The target is the histone acetyltransferase Rv0428c-like SH3 domain-containing protein from Propionibacteriales.

Target sequence: MQLTPAHLGERVVVRRILPGESGPSGGPAMTDVLGVLEEWGQDTIRVRRADGLLVEIALADAVSGKPIPPPPQPHRRRRPAPE

Starting nanobody, numbered sequentially along the chain: QVQLVESGGGSVQAGGSLRLSCAASGYTSSINFMAWFRQAPGKGDERVAVINTRSGQTNYADSVKGRFTISQDNAKNTVYLQMNSLKPEDTALYYCASWEILRDGGIKYNWGQGTQVTVSS

All structures and binding effects described here are predicted by computation, not measured in a laboratory.

## Mutant 1: positions 33 and 105

The binder changes F to L at position 33 and G to V at position 105. F33, in CDR1, rests against target L8, G9 and E38, while G105, in CDR3, grazes target R11 and A50.

The result is likely a poorer binder than its parent, the starting design, which stays. No reliable pose emerges. Leucine may cover less surface than the ring, but either substitution could be responsible.

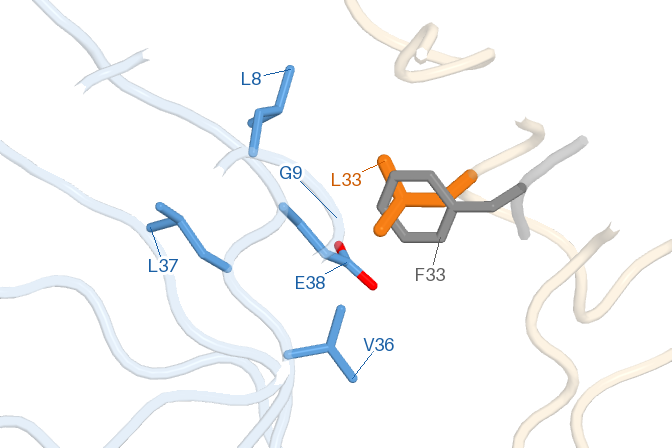
F to L at position 33 near target L8, G9 and E38, with the old side chain gray, the new one orange and target residues blue. Only one of the repeated predictions is pictured each time, with dashes for its possible hydrogen bonds; the text counts only contacts that most of the models share.

## Mutant 2: positions 57 and 59

CDR2 takes Q to L at position 57 and N to Y at position 59. Q57 contacts target L8, E39 and W40 and hydrogen-bonds to the W40 backbone. N59 bonds to the backbone of target P5.

There is reason to expect weaker binding, so the parent stays. The pose is uncertain, but losing two amides plausibly costs their backbone bonds.

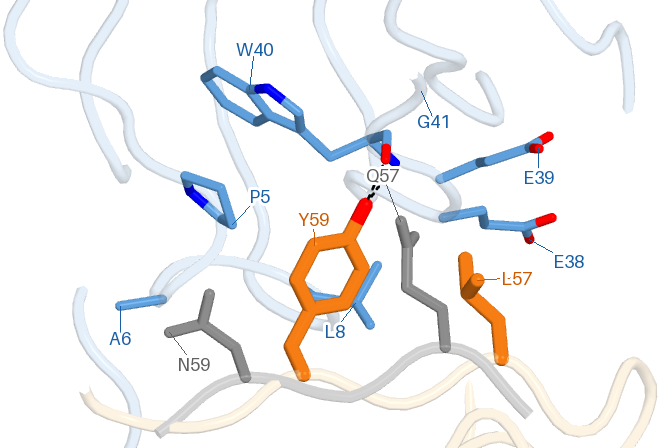
Q to L at position 57 and N to Y at position 59, near target P5, L8 and W40.

## Mutant 3: position 105

G to L at position 105 adds a side chain where the binder only brushes target R11 and A50.

Predicted binding remains comparable, and the parent is kept. L105 lies against target L34, G35, R49 and A50, and makes a backbone hydrogen bond to R11. Extra contact does not necessarily bring an advantage.

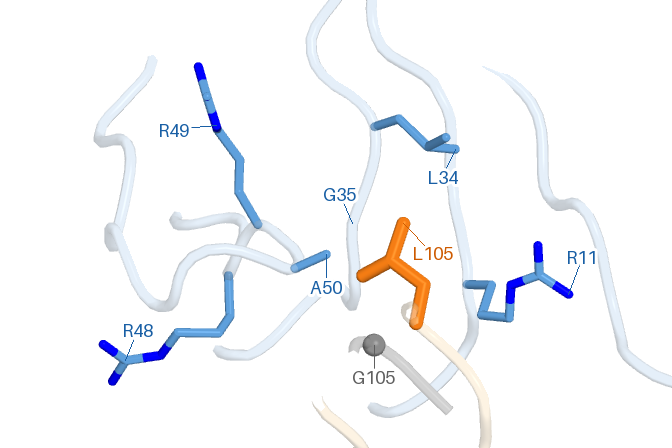
G to L at position 105, near target R11, L34, G35 and A50.

## Mutant 4: position 102

L to Q at position 102 replaces a CDR3 residue with no consistent target contact.

This binder is likely on par with the parent, which stays. Q102 just reaches target A50, and binder W111 picks up target Q73. The position seems peripheral enough to accept either side chain.

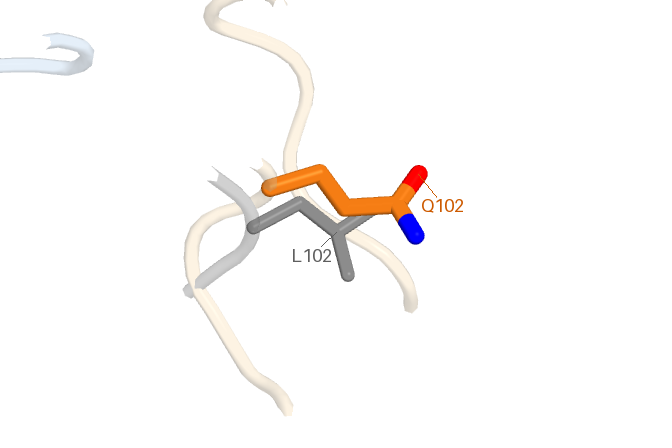
L to Q at binder position 102.

## Mutant 5: positions 58 and 99

This mutant pairs T to A at position 58 with W to L at position 99. T58, in CDR2, skims target L8. W99, in CDR3, covers target G9 and hydrogen-bonds to its backbone.

Binding is expected to be neither stronger nor weaker, and neither substitution is kept. A58 loses touch, while L99 still covers G9 without the bond. New contacts from binder I101 and I107 to target E38 and E10 may compensate.

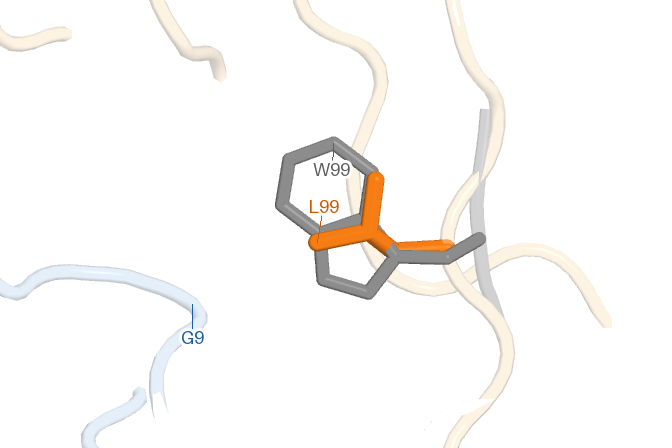
W to L at position 99, beside target G9.

## Mutant 6: positions 57 and 103

Q to N at position 57 shortens the side chain bonded to target W40. R to E at position 103 reverses a CDR3 charge lightly touching target A50.

Predicted binding deteriorates, and the parent stands. With no dependable pose, the cause is open: asparagine may fall short of W40, or the charge reversal may hurt.

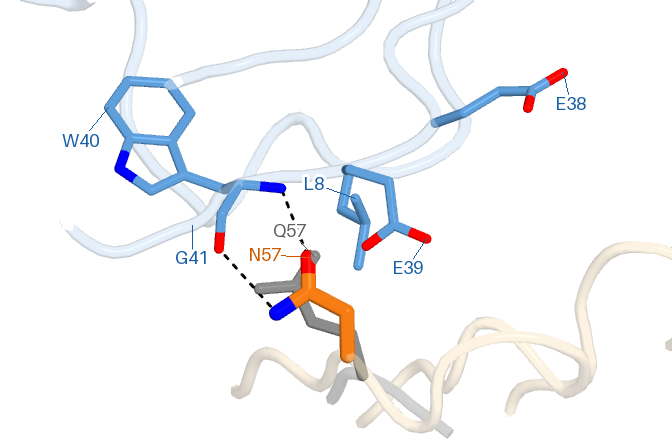
Q to N at position 57, near target L8, E39 and W40.

## Mutant 7: positions 100 and 102

CDR3 receives E to R at position 100 and L to Q at position 102. Neither old residue holds a lasting contact with the target.

This is likely a far better binder, and it becomes the parent. R100 has no steady partner and Q102 only grazes target A50, but binder N59 gains packing against target L8, and I101 against target G35 and A50. Glutamine alone makes little difference in mutant 4, which points to arginine or the combination. The direct contacts do not explain so large a gain.

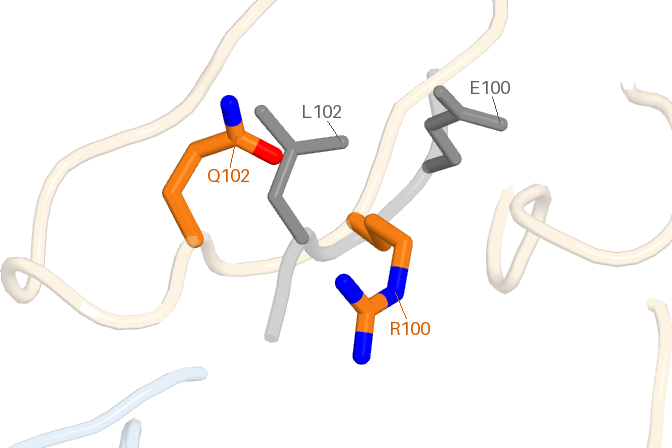
E to R at position 100 and L to Q at position 102 in the binder.

## Mutant 8: positions 99 and 102

W to N at position 99 replaces the ring over target G9, and Q to I at position 102 alters the light contact with target A50.

There is reason to expect much weaker binding, so both are dropped. The model finds no convincing pose. Since leucine is tolerated at 99, the site may need hydrophobic bulk that asparagine lacks, though I102 could share the blame.

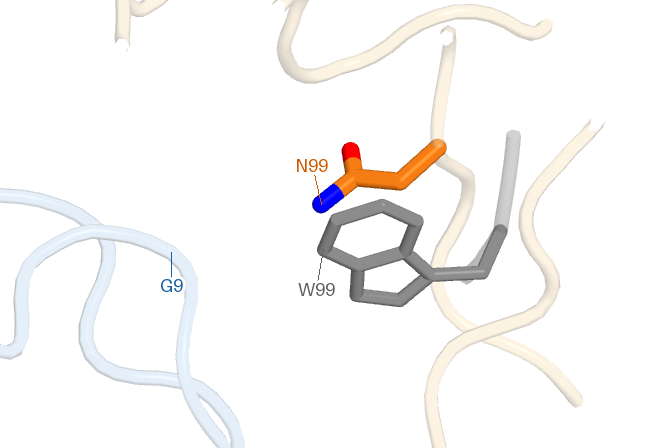
W to N at position 99, beside target G9.

## Mutant 9: positions 33 and 57

Next come F to W at position 33 and Q to M at position 57. In this parent, F33 meets target L8, G9, V36 and E38, while Q57 contacts target L8, E39 and W40.

Computed binding deteriorates sharply, and the parent stays. W33 keeps the same neighbors, but M57 loses W40 and its hydrogen bond. Binder V50 also leaves target L8, and binder N52 loses its bond to the target E38 backbone. The missing amide, the larger ring or both may unsettle CDR2.

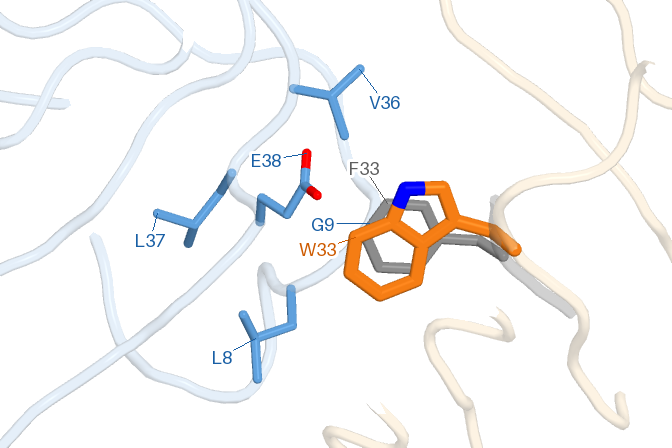
F to W at position 33, near target L8, G9, V36 and E38.

## Mutant 10: positions 101 and 105

The binder takes I to S at position 101 and G to L at position 105. I101 sits against target G35, V36, R49 and A50, and the G105 backbone bonds to target R11.

The mutant is likely a better binder and becomes the parent. S101 contacts target V36, E38 and R48, and both it and binder N32 hydrogen-bond to E38. Binder Q102 and I107 gain target G52 and E10, while L105 has no stable contact. A small hydroxyl plausibly suits the acidic E38, although serine is not tested alone.

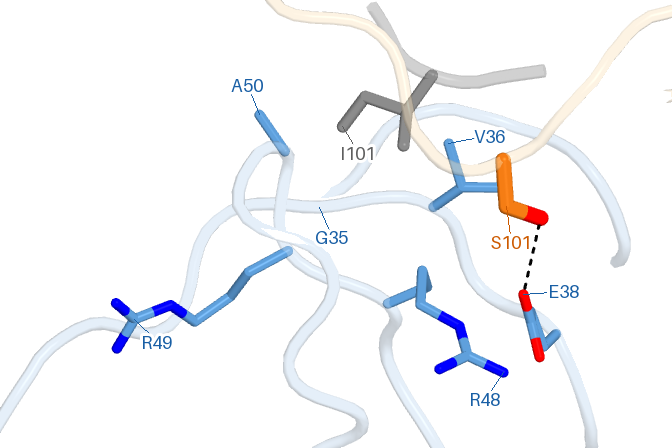
I to S at position 101, near target V36, E38 and R48.

## Mutant 11: positions 57 and 106

Q to E at position 57 turns the amide bonded to target W40 into an acid. G to T at position 106 enlarges a CDR3 residue that brushes target R11.

Binding is expected to be much weaker, so the parent remains. No trustworthy pose results. Glutamate cannot donate a hydrogen bond and may repel target E39, though threonine could also strain CDR3.

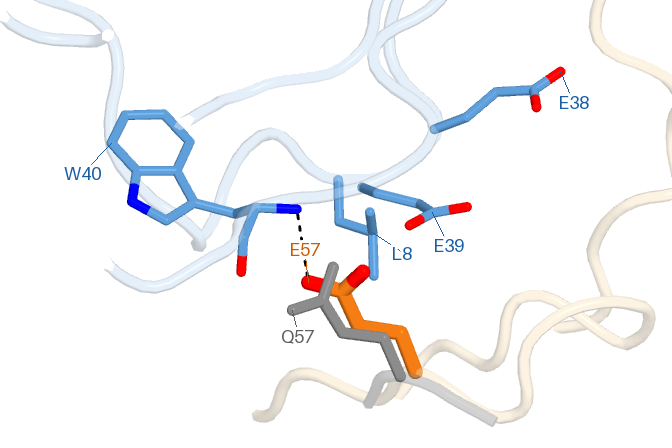
Q to E at position 57, near target L8, E39 and W40.

## Mutant 12: positions 101 and 102

S to I at position 101 accompanies Q to G at position 102. S101 hydrogen-bonds to target E38, and Q102 leans on target A50 and G52.

Modelled binding deteriorates greatly, and neither is kept. The binder shifts, bringing L105 onto target L34, G35 and A50. I101 keeps serine's neighbors, but target E38 loses its bonds from binder positions 32 and 101. This supports a role for serine, though glycine's lost packing may matter too.

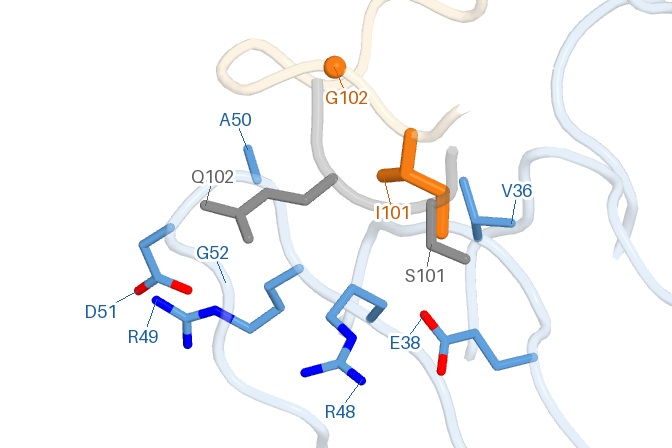
S to I at position 101 and Q to G at position 102, near target E38, R48, A50 and G52.

## Mutant 13: positions 101 and 109

Here S to M at position 101 joins Y to L at position 109. S101 nestles among target V36, E38 and R48, while Y109, in CDR3, lies against target P71.

This is likely a far poorer binder, leaving the parent in place. Its pose is unresolved. Methionine lacks the hydroxyl for E38, and leucine lacks a flat ring to set against proline, so either could contribute.

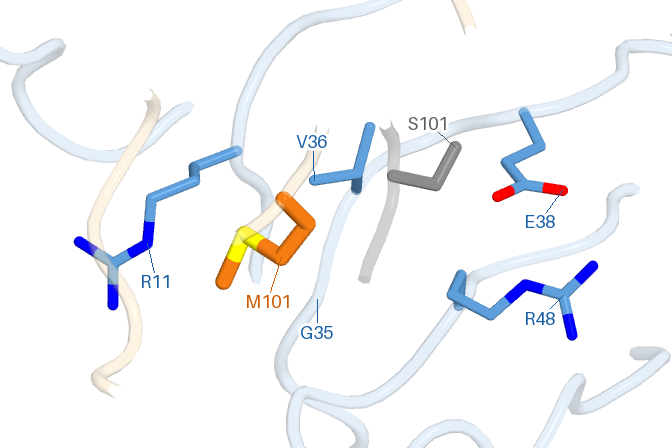
S to M at position 101, near target V36, E38 and R48.

## Mutant 14: position 106

G to E at position 106 puts an acid where the binder skims target R11.

There is reason to expect stronger binding, and this becomes the parent. E106 makes no persistent contact itself. However, binder Q102 now meets target R48, R103 forms a backbone-to-backbone hydrogen bond with target A50, and the L105 backbone bonds to target R11. Replacing flexible glycine may steady the loop, perhaps helped by longer-range attraction to R11.

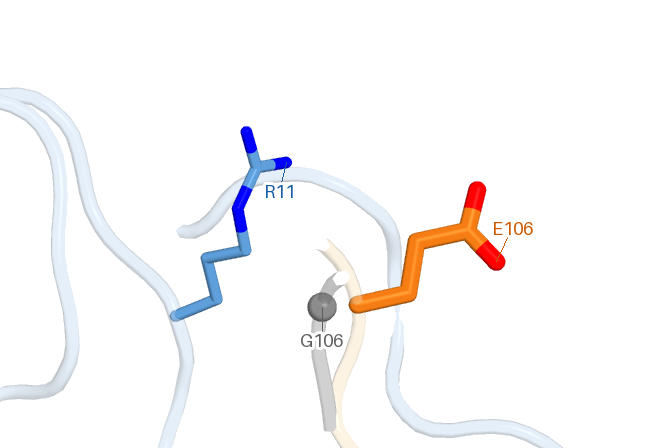
G to E at position 106, near target R11.

## Mutant 15: positions 33 and 109

F to L at position 33 removes the ring against target L8, G9 and E38. Y to F at position 109 takes the hydroxyl from a residue now resting on target P72.

Predicted binding falls steeply, and the parent stays. No pose is well supported. Both mutants carrying L33 fare worse, suggesting that the ring matters, but neither isolates it.

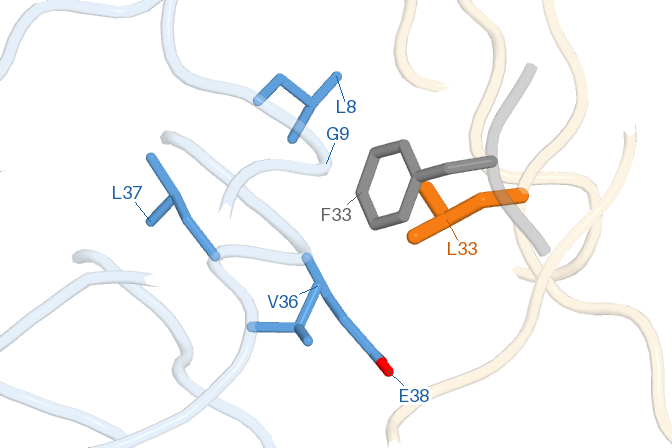
F to L at position 33, near target L8, G9 and E38.

## Mutant 16: positions 101 and 109

S to H at position 101 and Y to M at position 109 replace the binder's partners for target E38 and P72, respectively.

The result is likely a far poorer binder and is set aside. Its placement is uncertain. Histidine can hydrogen-bond but may be too bulky here, and losing the tyrosine ring may add to the cost.

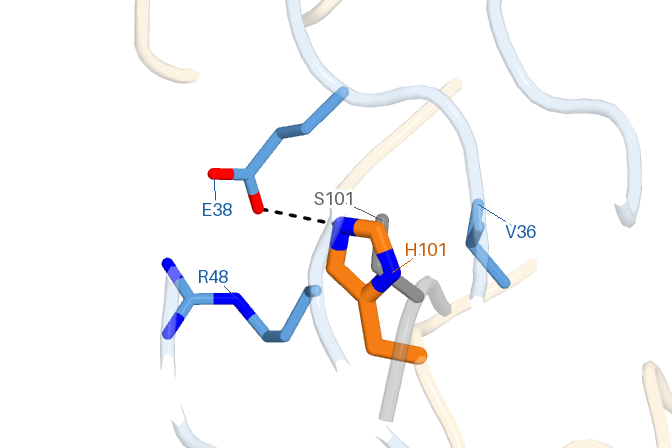
S to H at position 101, near target V36, E38 and R48.

## What this target wants

The best design is mutant 14, predicted to bind far better than the start. It carries E to R at position 100, I to S at 101, L to Q at 102, G to L at 105 and G to E at 106, all in CDR3.

Final sequence: QVQLVESGGGSVQAGGSLRLSCAASGYTSSINFMAWFRQAPGKGDERVAVINTRSGQTNYADSVKGRFTISQDNAKNTVYLQMNSLKPEDTALYYCASWRSQRDLEIKYNWGQGTQVTVSS

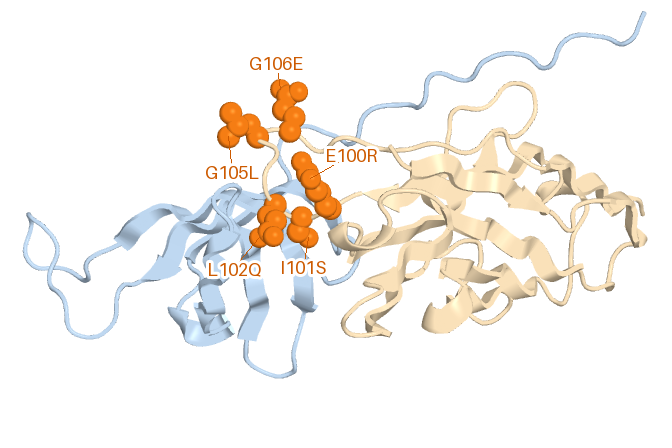
The final complex, with the target pale blue, the binder pale orange and side chains that differ from the start as orange spheres.

The predictions favor a binder that grips the target's backbone with polar side chains: R47 to target A6 and L8, N52 to target E38, Q57 to target W40 and N59 to target P5. Hydrophobic packing surrounds these bonds, with F33 against target L8 and G9, tryptophan or leucine at 99 over G9, I107 against target V36, and Y109 and W111 on target prolines.

In CDR3, they favor a small hydrogen-bond donor at 101, joining binder N32 at target E38. They also favor R100 and E106, which appear to act indirectly.

They argue against replacing binder Q57, F33 or Y109, enlarging S101, or making position 99 small and polar. Each of these warnings comes from paired substitutions, so the cost of any single one remains an inference.